The target was the CRISPR type III-B/RAMP module-associated protein Cmr5.

Target sequence: MGKHNKKPNQQSHNKAVNNLSSQKTESPSQNQTITRLDPRDFSKKAYEALKSMAFEPKDDDYIDRKYHPRASGLVQGISAYISTWGLHRLSGDAKKFLGGTSEDTKYKGKVYRKFLKSLKDLTSINFDVDNEGSLIHLHLRQYTALNRLAIQLAKEWSFWAASVLGEAKEE

Starting minibinder sequence: HPLTIAERMRQYAERIVNRFAAGKGTDDDLFDAADDILEAAEEAGELAEESEEAAEQHEELTELYYSVLTYLLTN

A model of the two together, with the target as the first chain:
């Protein structure tokens, strides 16, 4: 049954109640609908990014199998990291770890850099994955929304981490 | 017929987007709506393995959450 139609069409936005009618209704220029997104795109992006890190030697962020269990543990901490410190701190740590000379620390930078690339590709926001300062200079609204989307992406990364990288091990 | 939780949240978010687009609201109103949607999505997600309806609501609320955040990201 469609929405009930008592006198609500003037005070209760009858158009909203009857949106499903097949009419030639002109939308007012101010009416905006929120585009439907497929949440599985986040899950797909997470899975593909992890698979590429784990199994594509041509990936700039390829992680040697020896580090997969540690990378798995790191991935599973990304959501809490961002919730606590913000995405800009993760970007700074990515650069710090990639600047090291030890593979024992470089894999951490590769995980974080791949996550940032995945986030940029998914959201199309123009920040520089390799410049830790670029996130700080985003408009506050954009940065805040990006952080919250990043937390959701990190949860999808955590979901796939054990199946792709193996069970988490501490260093 | 009563609206589902996801349908109510979408109408709520769309009202706030319309106010914001008309210059009558703030982006804080949209972030507050996103927080409400996320909470509802998490509640549905806790039941999703036991209930097909809860799983459907979880998916719809998660979609809406991403959509509101994407609106904030691009506007």
């Amino acid at each position: 049954m469609g929405k009930h139609n008592k006198k609500p069409n003037q005070q209760s936005h009858n158009k909203a109640v009857n949106n499903l009618s097949s009419q030639k209704t002109e939308s007012p220029s101010q009416n905006q609908t929120i585009t439907r997104l497929d949440p599985r795109d986040f899950s797909k992006k997470a899975y593909e990014a992890l698979k590429s890190m784990a199994f594509e030697p041509k990936d700039d962020d390829y992680i040697d199998r020896k580090y997969h269990p540690r990378a798995s543990g790191l991935v599973q901490g990304i959501s809490a990291y961002i919730s606590t410190w913000g995405l800009h701190r993760l970007s700074g740590d990515a650069k710090k770890f990639l600047g090291g000379t030890s593979e024992d620390t470089k894999y951490k930078g590769k995980v974080y850099r791949k996550f940032l690339k995945s986030l940029k590709d998914l959201t199309s926001i123009n920040f520089d994955v390799d410049n830790e300062g670029s996130l700080i200079h985003l408009h506050l609204r954009q940065y805040t929304a990006l952080n919250r989307l990043a937390i959701q992406l990190a949860k999808e990364w955590s979901f796939w981490a054990a199946s792709v990288l193996g069970e988490a091990k501490e260093e | 017929h009563p609206l589902t939780i996801a349908e109510r949240m979408r109408q709520y978010a769309e009202r706030i987007v319309n106010r914001f687009a008309a210059g009558k609201g703030t982006d804080d109103d949209l972030f507050d709506a996103a927080d409400d949607i996320l909470e509802a999505a998490e509640e549905a997600g806790e039941l999703a393995e036991e209930s097909e309806e809860a799983a459907e609501q979880h998916e719809e609320l998660t979609e809406l959450y991403y959509s509101v955040l994407t609106y904030l990201l691009t506007n």

Every structure here, and the effect of every substitution, was computed rather than measured.

Round 1 tried Phe20Gln+Glu63Leu. Predicted effect on affinity: strongly detrimental. In the binder's third helix, Glu63 had formed a salt bridge with target Arg36 and a hydrogen bond to the backbone of target Leu37. Leucine kept the packing there but could make neither bond. Binder Phe20, in helix 1, had only grazed target Arg141, so losing the carboxylate was the likelier cause, although this round could not separate the two substitutions. The starting design remained the baseline.

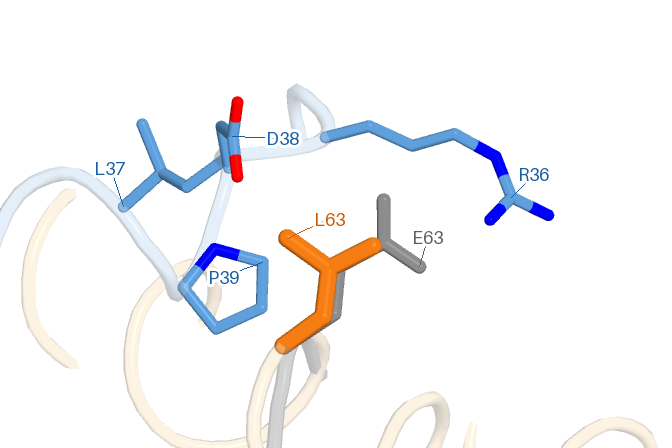
Glu63Leu, with the old binder overlaid on the new pose, the old side chain gray, the new one orange, and target Arg36, Leu37, Asp38 and Pro39 blue. The close-ups each come from a single predicted structure, whose polar contacts are dashed; the text follows the consensus of the predictions, so the two can differ.

When Ser67Asn was introduced in round 2, predicted binding held steady. This helix 3 serine had rested against target Ile34 and hydrogen-bonded to the target backbone at Thr35 and Leu37. The larger asparagine only brushed that loop, and the binder shifted. The contacts did not explain why losing those bonds cost so little. Serine stayed.

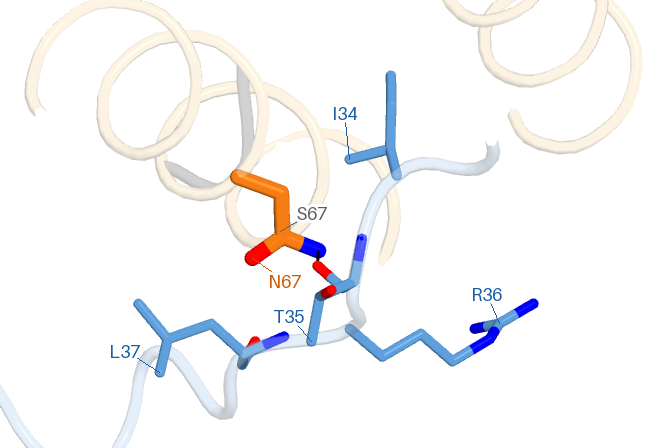
Ser67Asn beside target Ile34, Thr35, Arg36 and Leu37, with the old binder overlaid on the new pose.

As I read the prediction, Leu3Ile in round 3 was a non-event for binding. Neither side chain made a lasting target contact from the binder's opening loop, and the baseline stood.

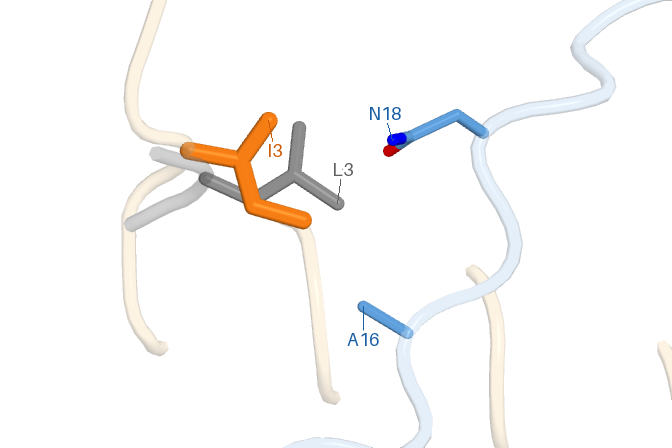
Leu3Ile in overlay, with target Ala16 and Asn18.

Round 4 tried His1Asn. Effect on affinity: none expected. The binder's first residue had no stable contact with the target in either form, and the substitution was set aside.

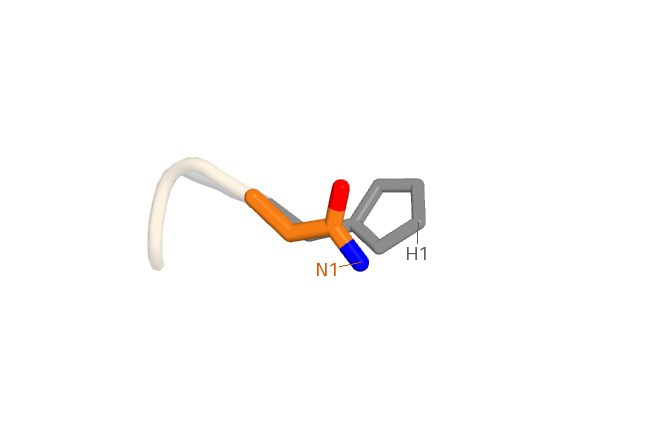
His1Asn in overlay, with no target residue near enough to draw.

With Thr70Gln introduced in round 5, predicted binding improved. Both side chains packed against target Leu37 from helix 3, so the contacts offered no clear explanation. Glutamine is longer and generally suits a helix better than the beta-branched threonine, and either property might have helped. Thr70Gln joined the baseline.

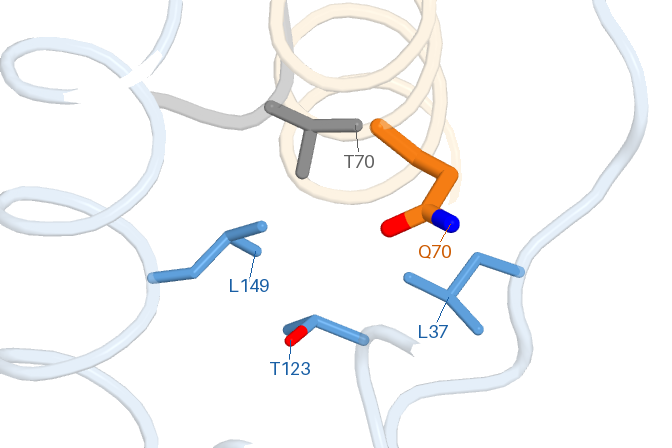
Thr70Gln with target Leu37, Thr123 and Leu149.

To my eye, Phe31Leu in round 6 was a large loss for predicted binding. From binder helix 2, the phenylalanine had lain across target Arg141, Thr144, Ala145 and Arg148, whereas leucine reached only Thr144. A broad, flat ring can cover successive turns of a helix and lie against arginine side chains, and that coverage was probably what mattered. A new contact between binder Leu69 and target Ala145 did not make up the difference, and Phe31 was retained.

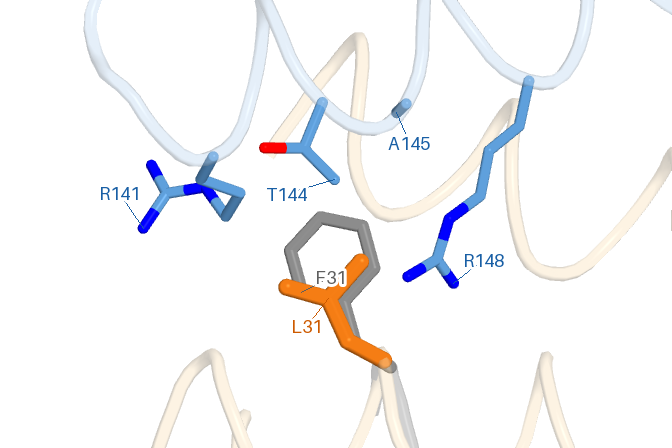
Phe31Leu with target Arg141, Thr144, Ala145 and Arg148.

Round 7 tried Glu39Ser+Tyr66Leu. Expected effect on affinity: essentially none. In binder helix 2, serine gave up the hydrogen bond that Glu39 had made to target Ser12. In helix 3, leucine preserved the tyrosine's packing against target Leu37, Pro39, Phe42 and Gln152, though not Leu149, suggesting that a smaller hydrophobic side chain could do much of the job. The pose shifted, and binder Asn18 left target Gln32. Neither substitution was carried forward.

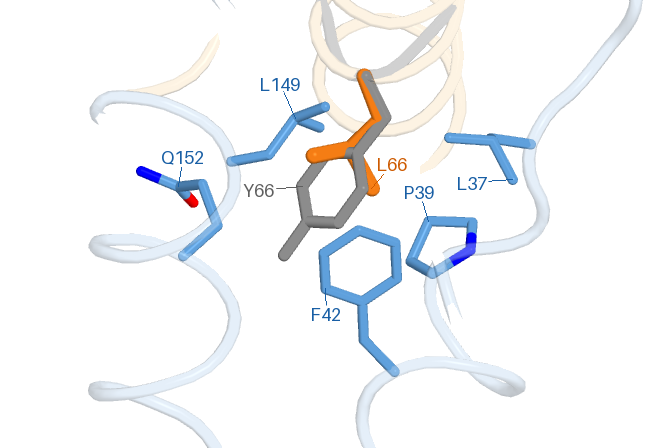
Tyr66Leu in overlay, with target Leu37, Pro39, Phe42, Leu149 and Gln152.

When Glu39Arg was made in round 8, modelled binding stayed level. Arginine hydrogen-bonded to target Ser12 just as glutamate had, so the sign of the charge seemed unimportant at this binder position. The baseline kept glutamate.

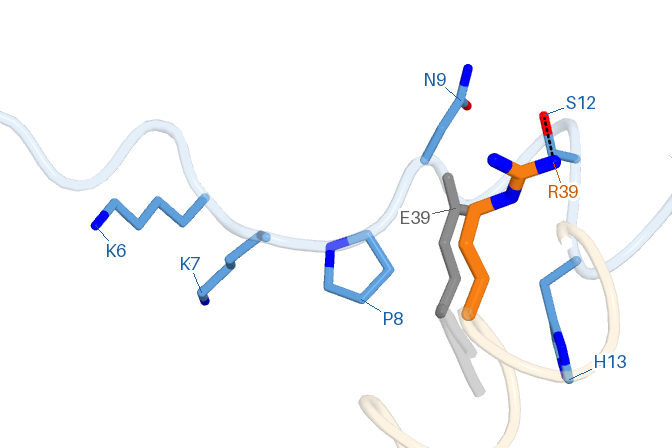
Glu39Arg with target residues including Asn9, Ser12 and His13.

I took Asp32Glu, in round 9, to be neutral for predicted binding. The aspartate in helix 2 had lacked a steady partner, while the longer glutamate reached a salt bridge with target Lys15. Binder Gln11 also met target Leu20. These additions near the target's N-terminus apparently counted for little, and the substitution was dropped.

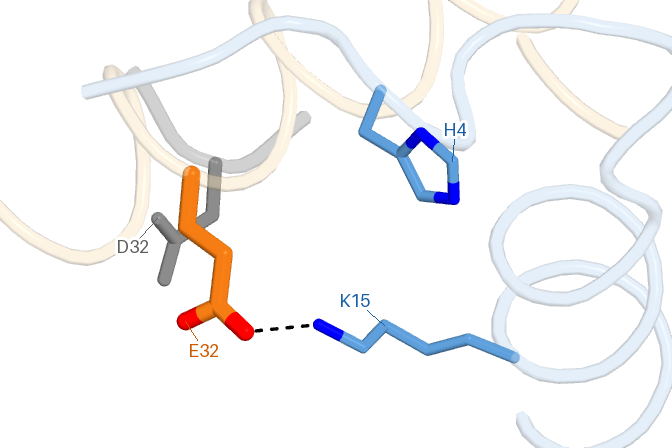
Asp32Glu with target His4 and Lys15.

Round 10 tried Glu43Asn. Computed effect on affinity: negligible. This helix 2 position lost its hydrogen bond to target His13 and found no replacement, another hint that the target's N-terminal stretch contributed little. The baseline was unchanged.

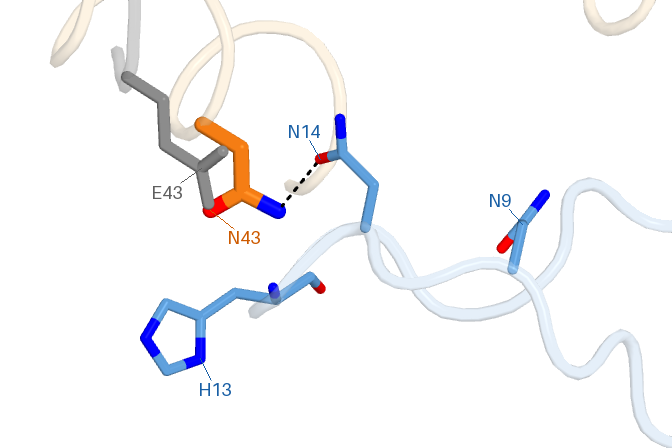
Glu43Asn with target Asn9, His13 and Asn14.

When Leu73Ser was introduced in round 11, predicted binding remained about the same. Near the end of helix 3, leucine had nestled among target Thr123, Ile125, Gln142, Ala145 and Leu146. Serine retained only the Ile125 contact and the backbone hydrogen bond to Gln142. As the pose shifted, binder Ser67 lost its bond to target Thr35 and settled against target Arg36, and binder Glu63 approached the similarly charged target Asp38. None of this explained why so much packing was dispensable. Leucine stayed.

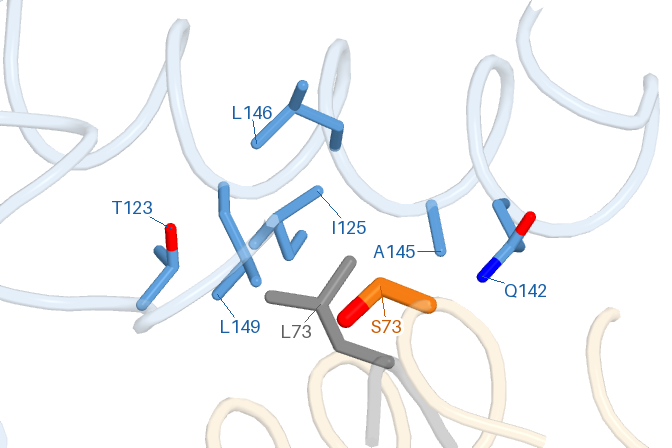
Leu73Ser with target Thr123, Ile125, Gln142, Ala145, Leu146 and Leu149.

The way I saw it, Arg8Gln+Asp27Asn in round 12 was a loss for predicted binding. In binder helix 2, Asp27 had formed a salt bridge with target Arg141, and the neutral asparagine kept only the packing. In helix 1, position 8 traded contact with target Leu20 for packing and a hydrogen bond with target His13. Binder Ile5 also reached His13, and binder Leu72 gained a backbone hydrogen bond to Arg141. The missing salt bridge was the most plausible cause, but neither substitution was tested alone. Both were discarded.

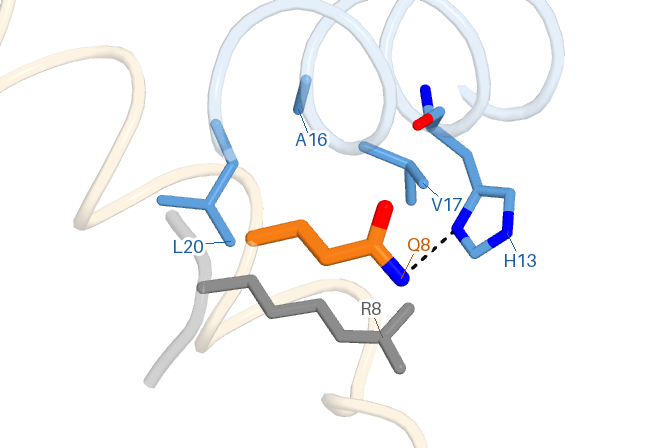
Arg8Gln with target His13, Ala16, Val17 and Leu20.

Round 13 tried Glu63Met. Predicted effect on affinity: detrimental. Methionine still touched target Pro39 but lost both the packing and the salt bridge with target Arg36. The binder moved, and its Glu14 and Asn18 came away from target Ile34 and Gln32, respectively. Leucine in round 1 had removed the same salt bridge, which supported the inference that this position needed its negative charge. Glu63 was kept.

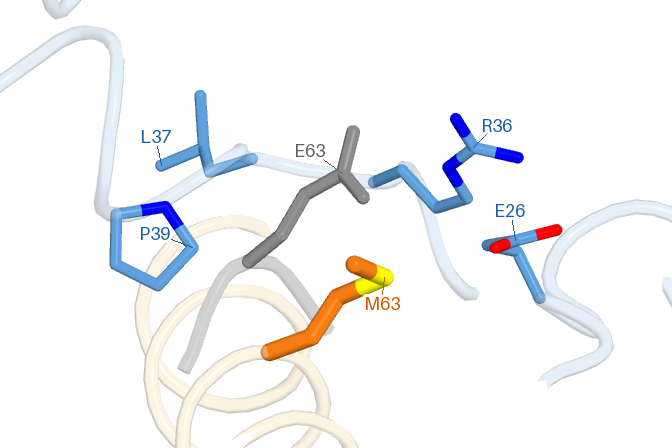
Glu63Met with target Glu26, Arg36, Leu37 and Pro39.

When Lys24Leu+Glu59Tyr was introduced in round 14, modelled binding improved. Glu59, in helix 3, had only skimmed target Arg40. Tyrosine packed against target Pro39 and Arg40 and hydrogen-bonded to target Asp38, a natural fit for a ring tipped with a hydroxyl. Binder position 24, in a loop, had no steady target contact before or after, so tyrosine was the likelier contributor, though it was never isolated. The pose shifted, bringing binder Glu63 near target Asp38 and parting binder Asn18 and Leu73 from target Gln32 and Ala145, respectively. Both substitutions entered the baseline.

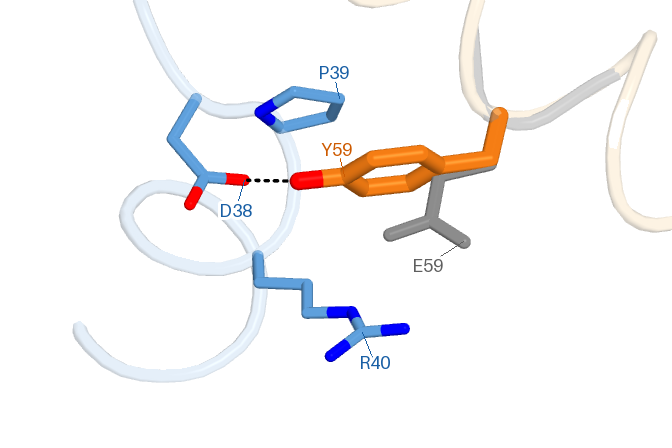
Glu59Tyr in overlay, with target Asp38, Pro39 and Arg40.

On my reading, Leu47Glu in round 15 made no real difference to predicted binding. The pose moved, but neither residue held a target contact from this spot in helix 2, and the substitution was not adopted.

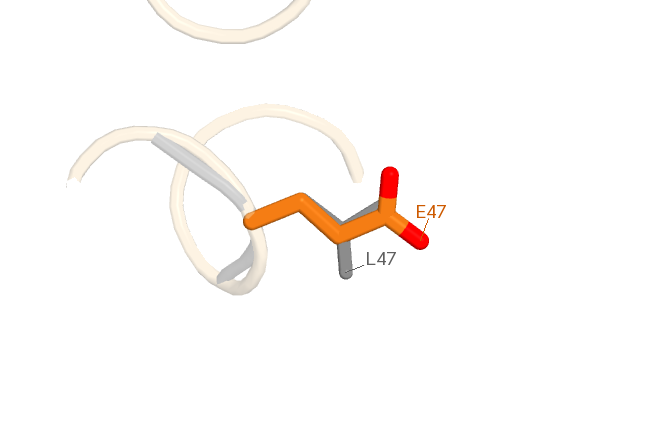
Leu47Glu in overlay, with no target residue near enough to draw.

The best design overall came from round 14 and carried Lys24Leu+Glu59Tyr+Thr70Gln. It was predicted to bind far better than the starting design, and its interface was modelled with confidence.

Final sequence: HPLTIAERMRQYAERIVNRFAAGLGTDDDLFDAADDILEAAEEAGELAEESEEAAEQHYELTELYYSVLQYLLTN

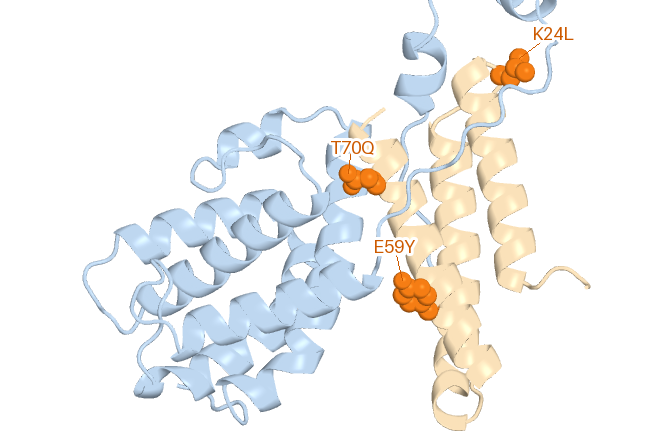
The whole final complex, with the target pale blue, the binder pale orange, and the side chains changed by Lys24Leu+Glu59Tyr+Thr70Gln as orange spheres.

Taken together, the predictions favored a binder that used helices 2 and 3 to engage the target from Ile34 to Phe42 and along the helix from Arg141 to Gln152. The clearest preferences were for a broad aromatic side chain at binder position 31 and an acid at 63, facing target Arg36. An acid at binder position 27, facing target Arg141, and tyrosine at 59, against target Asp38 to Arg40, also seemed favored, although both rested on paired substitutions. Glutamine was preferred to threonine at binder position 70, and in the final model it also hydrogen-bonded to the backbone of target Thr123.

Binder positions 66, 67 and 73 lay in the interface but tolerated the replacements tried, and contacts with the target's N-terminal stretch offered no evident gain. What the predictions argued against was shrinking Phe31 to leucine, or putting uncharged side chains in place of the acids paired with target Arg36 and, probably, Arg141.